Researcher: Our nanobody covers a strand, neighbouring loops and an acidic helical patch on a dinitrogenase iron-molybdenum cofactor biosynthesis domain-containing protein from Pseudomonadota.

The target is: MRIAVASQNFRTVTPHAGKTRRFLIFEVATGAPAREAGRLDLPKELSIHEFRGEGPHPLDEVEAVIAGSAGEGFVRRMAARGIRAVATAETDPAEAAAALAAGRLRPAAPHDHDDEDGCCH

The starting binder is: EVQLVESGGGLVQPGGSLRLSCAASGFDFESRAMSWVRQAPGKGLEWVAVIRRDDTRIDYVDSVKGRFTISRDNAKKSLYLQMNSLRAEDTAVYYCARYNFHIINLSGPTFVRGQGTLVTVSS

Modelled complex:
């Protein structure tokens, strides 16, 4: 399973996949640690925010994209390309990719702000 | 070494058909999304079609929908474009293309493409 994780600094999960140009690319077998297989540093015009959503995109190489949050528009644009967009509270990109492949990824909170904010306090 | 070699272009009348082929080598063809792009005389590159490694994810520019069909044969490492109902505005050099973003490396130009094959649609 090939998974992209939005990561502006190439170390932590970035909140907004549609505005970032940088992704870590993982190849993940179920039940195995995620292996970093590459990185994308996209030209500005290929950020999802700037891209009109038609034609080929470098993210067409992946089956899923993980970010700290994913707006409805971004999710819809990715789904139109057959790419699953997933928001998560996980901040470690490799752990996020491995968890998604195993079906265990913690989702982001319903407010798109999910740490220990206690939406359920 | 990555190579993309296009063939199958030629002169056809409006309403005619052509089938373009692209032979790929030097990379894991079956794991990559592949595209056809074209350049009309005096114009920039225009995207035509994309087929992803999951063959259920295919897209076309609106002007060719219903007339062109992209396909791939992973065993032959080949990409195809069946062009039907050709029109004068389809006249262009057609390129087989792949994004140059290597998953392991961040360097290089945006697309790798071949030398192209000329399609001329004229009476």

Modeller: Every structure and outcome here is predicted rather than measured. Numbering runs sequentially along each chain, without an antibody scheme. Swaps are always in the binder, made on the best design so far, the parent.

Researcher: R32G/R52G/Y99A changes each CDR. Arg32 and Arg52 form salt bridges with target Glu61 and Asp60 respectively, while Tyr99 lies against target Pro56, His57 and Pro58. Would binding be weaker or stronger?

Modeller: Much weaker, most likely. No reliable pose emerges, plausibly because two charge pairs and an aromatic contact vanish together.

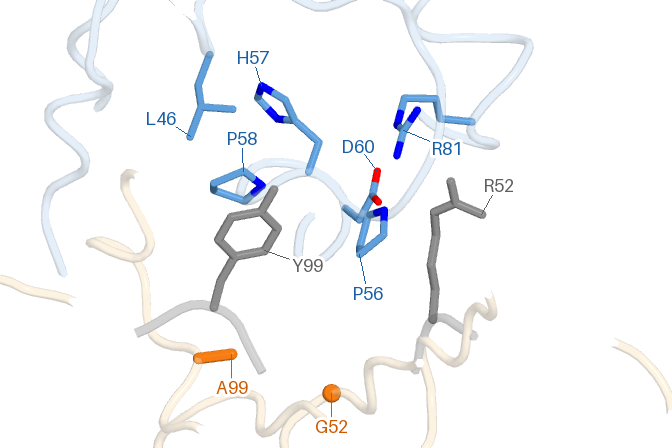
Y99A and R52G near target Pro56, Asp60 and Arg81, with old side chains gray, new ones orange and target residues blue. Each close-up shows one of several predicted models, with close polar atoms joined by dashes; the text goes by what most predictions agree on, which may be fewer bonds.

Researcher: Would R32A/R52E, replacing just those salt-bridging arginines, hurt binding?

Modeller: Yes, it's predicted to hurt badly. The placement is uncertain, but Glu52 may repel target Asp60, and Ala32 cannot pair with a charge.

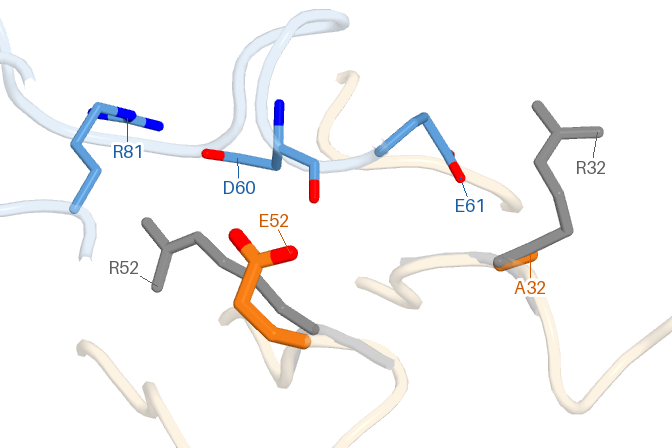
R52E and R32A overlaid beside target Asp60, Glu61 and Arg81.

Researcher: R32H/N105W changes the partner of target Glu61 and a CDR3 asparagine with no stable contact. Does it impair binding?

Modeller: Yes, predicted binding drops sharply, with no dependable pose. Mostly neutral histidine may fail to replace arginine's charge, or tryptophan may be too bulky.

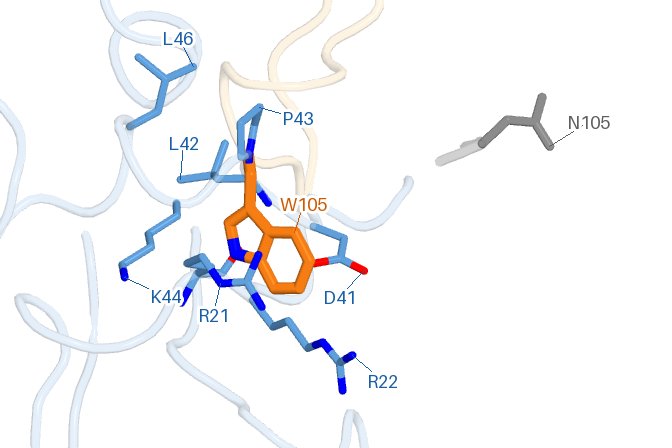
N105W overlaid near target Asp41, Leu42 and Pro43.

Researcher: In CDR3, Ile104 has no lasting contact and Leu106 grazes target Asp41. How should I104T/L106N rank?

Modeller: Level with the parent in the prediction, so the parent stays. Neither polar replacement engages the target, suggesting these side chains matter little.

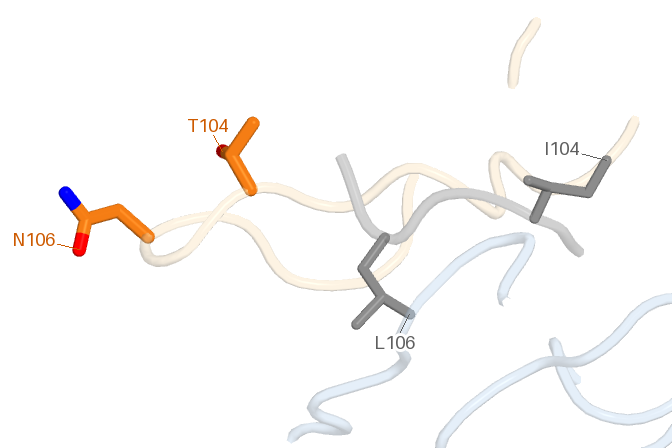
Close-up of L106N and I104T.

Researcher: F101L/S107L is also in CDR3, where Phe101 rests on target Leu40 and Ser107 has no regular partner. Weaker or stronger?

Modeller: Stronger, most likely, and it becomes the parent. Leu101 meets target Arg2 and Glu61 and forms a backbone hydrogen bond with target Arg39, while Leu107 stays unengaged. The smaller residue at 101 may let CDR3 settle along the strand, though neither swap is isolated.

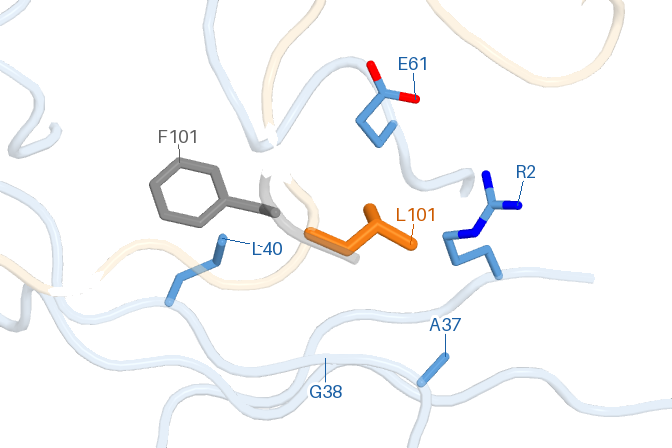
F101L among target Arg2, Leu40 and Glu61.

Researcher: CDR1's Ala33 bonds through its backbone to target Glu61, and CDR3's His102 touches target Gly38. Would A33S/H102Y hurt?

Modeller: No, it should help, and both swaps carry forward. Ser33 adds a hydrogen bond to target Asp60's backbone. Tyr102 covers target Ala37 through Arg39 and bonds to Gly38's backbone. Glycine plausibly leaves room for a broad ring, but either swap could contribute.

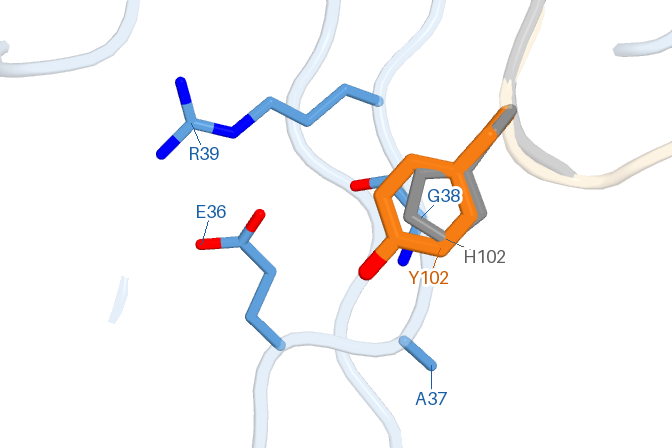
H102Y beside target Ala37, Gly38 and Arg39.

Researcher: CDR1's Glu30 has no steady partner. CDR3's Ile103 pairs backbones with target Arg39 and Asp41 and nestles against Leu40, Leu42 and Pro58 there. Does E30S/I103P impair binding?

Modeller: Yes, severely, by prediction. Neither new residue holds a contact. Proline lacks the amide hydrogen used in strand pairing, a likely cause.

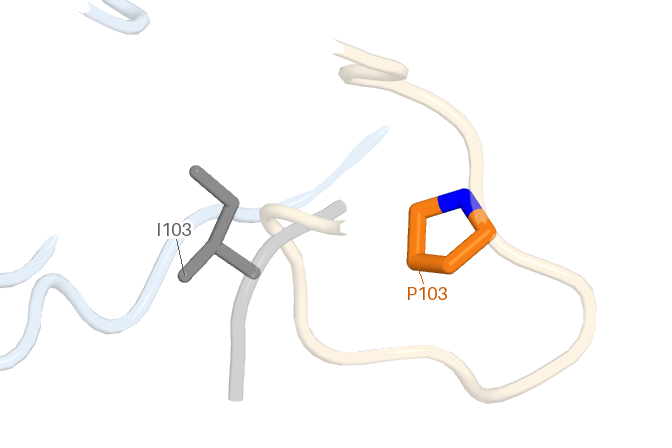
Close-up of I103P.

Researcher: I103V/F111R changes that strand-pairing isoleucine and CDR3's Phe111, which touches target Pro56. Where should it rank?

Modeller: Far below the parent, with no credible pose predicted. Shortening one hydrophobic side chain and charging another probably undermines packing around the target's prolines.

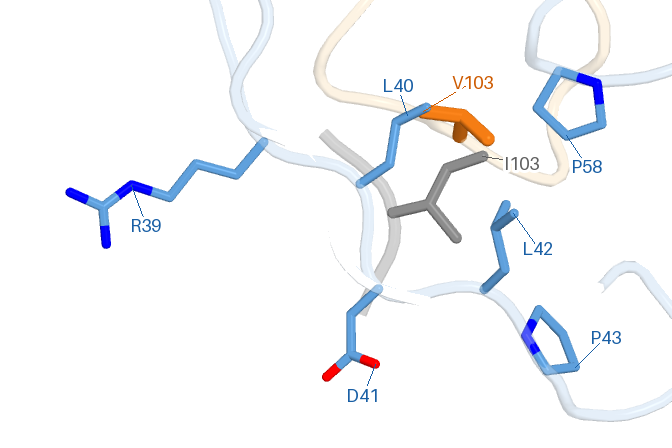
I103V near target Leu40, Leu42 and Pro58.

Researcher: R32Y/I103M/N105D alters the bridge to target Glu61, the same isoleucine, and Asn105, now paired with target Asp41's backbone. Weaker or stronger?

Modeller: Far weaker, most likely, and the pose is unresolved. Besides the lost bridge, Asp105 could repel target Asp41, and methionine may fit less snugly.

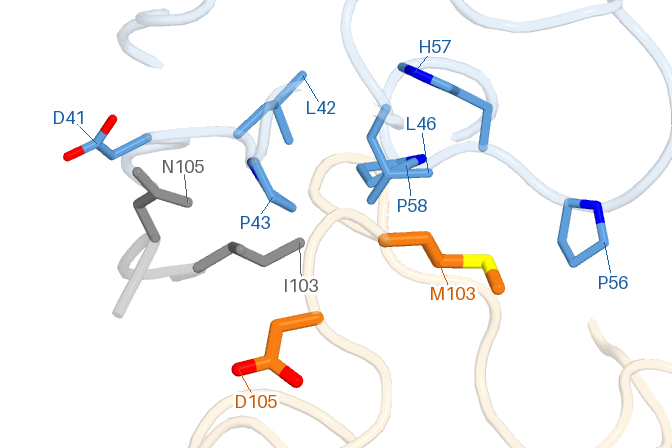
I103M and N105D overlaid near target Asp41, Leu42 and Pro58.

Researcher: Would D59K/I104T/N105G hurt? CDR2's Asp59 has no stable contact, Ile104 brushes target Asp41, and Asn105 lies along target Asp41 through Pro43.

Modeller: No, it's expected to help, and this becomes the parent. Lys59 forms a salt bridge with target Glu54, Gly105 keeps the backbone bond, and Thr104 remains peripheral. The new charge pair is a plausible reason, though the swaps come together.

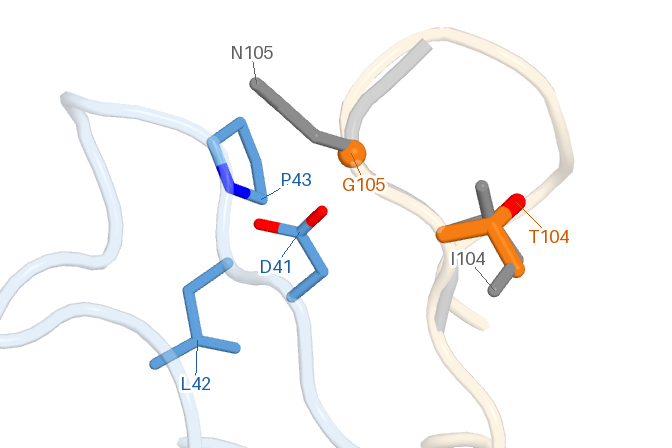
N105G and I104T beside target Asp41, Leu42 and Pro43.

Researcher: Does S35I/Y99I/N100F impair binding? CDR1's Ser35 skims target Pro56, Tyr99 packs there and bonds to its backbone, and CDR3's Asn100 skims target Leu40.

Modeller: Yes, modelled binding is greatly impaired, without a settled pose. Losing tyrosine's ring and hydroxyl may be responsible, as may crowding from the other swaps.

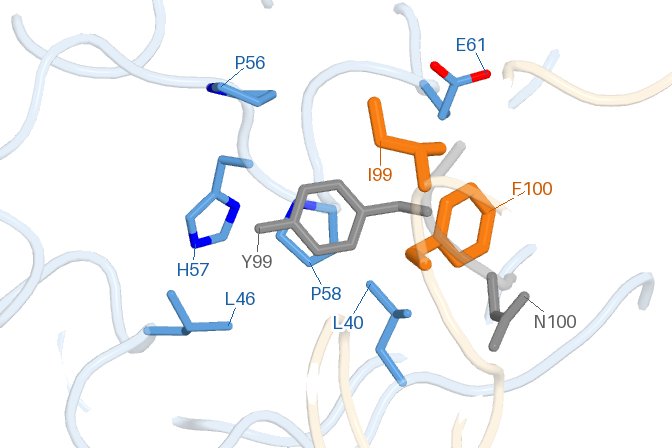
Y99I and N100F near target Leu40, Pro56 and Pro58.

Researcher: How should Y99P/Y102H rank? These tyrosines cover target Pro56 through Pro58 and Ala37 through Arg39, respectively.

Modeller: Far below the parent, by prediction. Pro99 touches target Glu61 instead, and His102 reaches only target Gly38. Reduced coverage of both patches probably explains it.

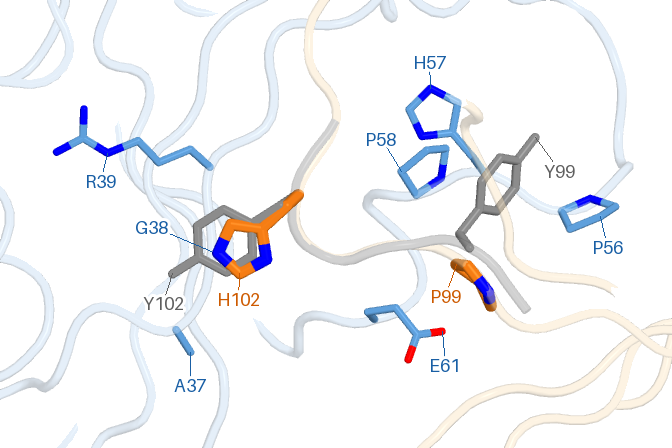
Y99P and Y102H with target Gly38, Pro56 and Glu61.

Researcher: Take R32L/R52L/Y102F. Arg32 bridges to target Glu61, Arg52 now bonds to the backbones of target Asp60 and Arg81, and Tyr102 covers the strand. Weaker or stronger?

Modeller: Much weaker, most likely, with no trustworthy placement. Leucine cannot supply the arginines' polar bonds, which probably matters more than the missing hydroxyl.

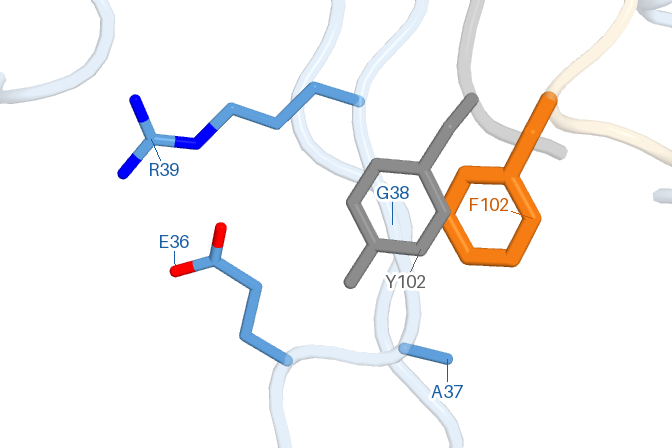
Y102F beside target Ala37, Gly38 and Arg39.

Researcher: R32Y/R52Y/R53H replaces those arginines plus CDR2's Arg53, which bonds to the target backbone from Asp60 to Val62. Would it hurt?

Modeller: Yes, it's predicted to hurt greatly. No clear pose forms, suggesting these rings substitute poorly for flexible, positive donors at the acidic patch.

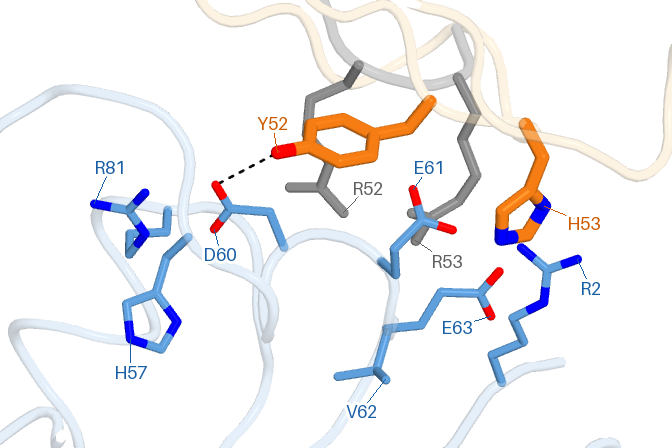
R52Y and R53H near target Asp60, Glu61 and Glu63.

Researcher: In CDR2, Val50 sits on target Pro56, while Arg52 holds target Asp60 and Arg81. Does V50L/R52H impair binding?

Modeller: Yes, computed binding falls. Leu50 keeps its contact, but His52 hardly reaches either partner, and the bridge to target Glu54 disappears. Histidine is probably too short.

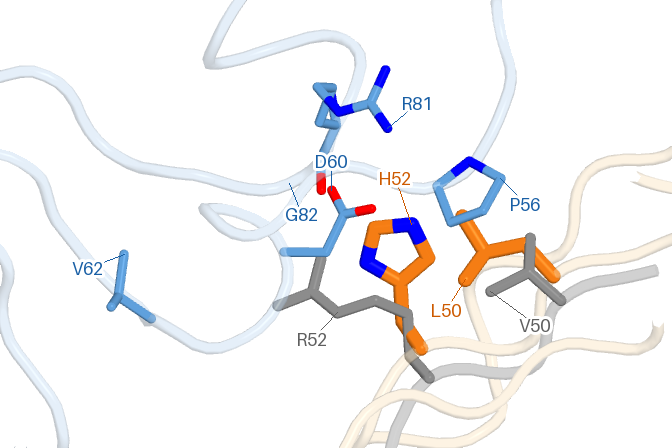
R52H and V50L near target Pro56, Asp60 and Arg81.

Researcher: K59D/I103Y changes the partner of target Glu54 and the isoleucine against target Leu40, Leu42 and Pro58. How should it rank?

Modeller: Far below the parent, the prediction says. Asp59 puts a negative charge beside target Glu54. Tyr103 loses the hydrophobic contacts, and backbone pairing with target Asp41 goes. Repulsion and excess bulk may both contribute.

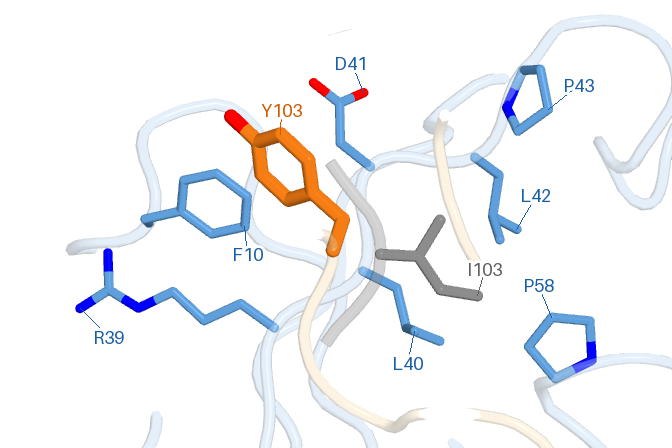
I103Y near target Leu40, Asp41 and Leu42.

Researcher: CDR2's Arg57 leans on target Arg81, and the CDR3 tyrosines cover the proline patch and strand. Would R57E/Y99V/Y102W bind weaker or stronger?

Modeller: Far weaker, most likely. Glu57 disengages and Val99 retains only target Pro58. Trp102 extends to target Glu36, apparently too little compensation.

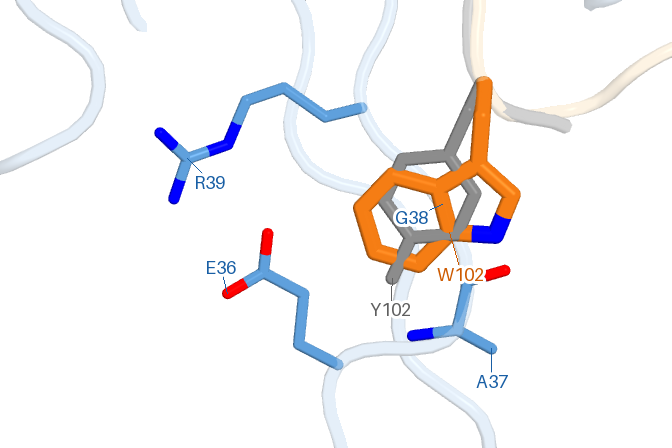
Y102W along target Glu36 through Arg39.

Researcher: Would S35L/V50I/R57E hurt? Ser35 grazes target Pro56, Val50 presses against it, and Arg57 contacts target Arg81.

Modeller: Yes, it's predicted to hurt. Leu35 and Ile50 both meet that proline, but Glu57 has no stable partner and the bridge to target Glu54 is lost. Those losses may outweigh the added packing.

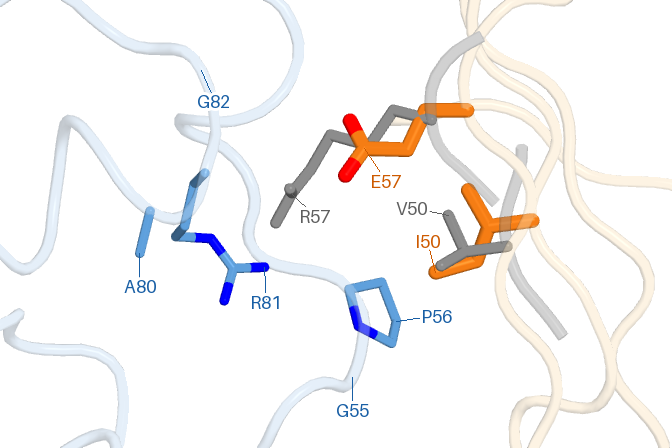
R57E and V50I with target Pro56 and Arg81.

Researcher: Which design is best overall?

Modeller: A33S/D59K/F101L/H102Y/I104T/N105G/S107L, predicted to bind far better than the start.

Its sequence is: EVQLVESGGGLVQPGGSLRLSCAASGFDFESRSMSWVRQAPGKGLEWVAVIRRDDTRIKYVDSVKGRFTISRDNAKKSLYLQMNSLRAEDTAVYYCARYNLYITGLLGPTFVRGQGTLVTVSS

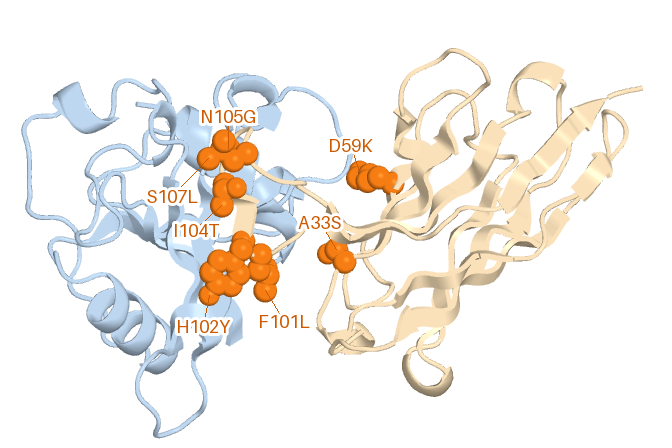
The final complex, with the target pale blue, the binder pale orange and changed side chains as orange spheres.

Researcher: What does this target want from a binder?

Modeller: The predictions favor long, positive hydrogen-bond donors at binder positions 32, 52 and 53, around target Asp60 and Glu61. They also favor Lys59 opposite target Glu54 and Arg57 against target Arg81. The binder's Trp47, Val50 and Tyr99 supply hydrophobic cover for target Pro56, with the tyrosine also bonding to its backbone.

Along the strand, they favor CDR3 backbone pairing with target Arg39 and Asp41, supported by the binder's Leu101, a broad Tyr102 and a compact, hydrophobic Ile103. Glycine suffices at 105, and positions 104, 106 and 107 seem tolerant.

They argue against removing the arginines, facing acid with acid, shrinking Tyr99, or putting proline or a large ring at 103. Since every design combines swaps, these individual preferences remain inferences.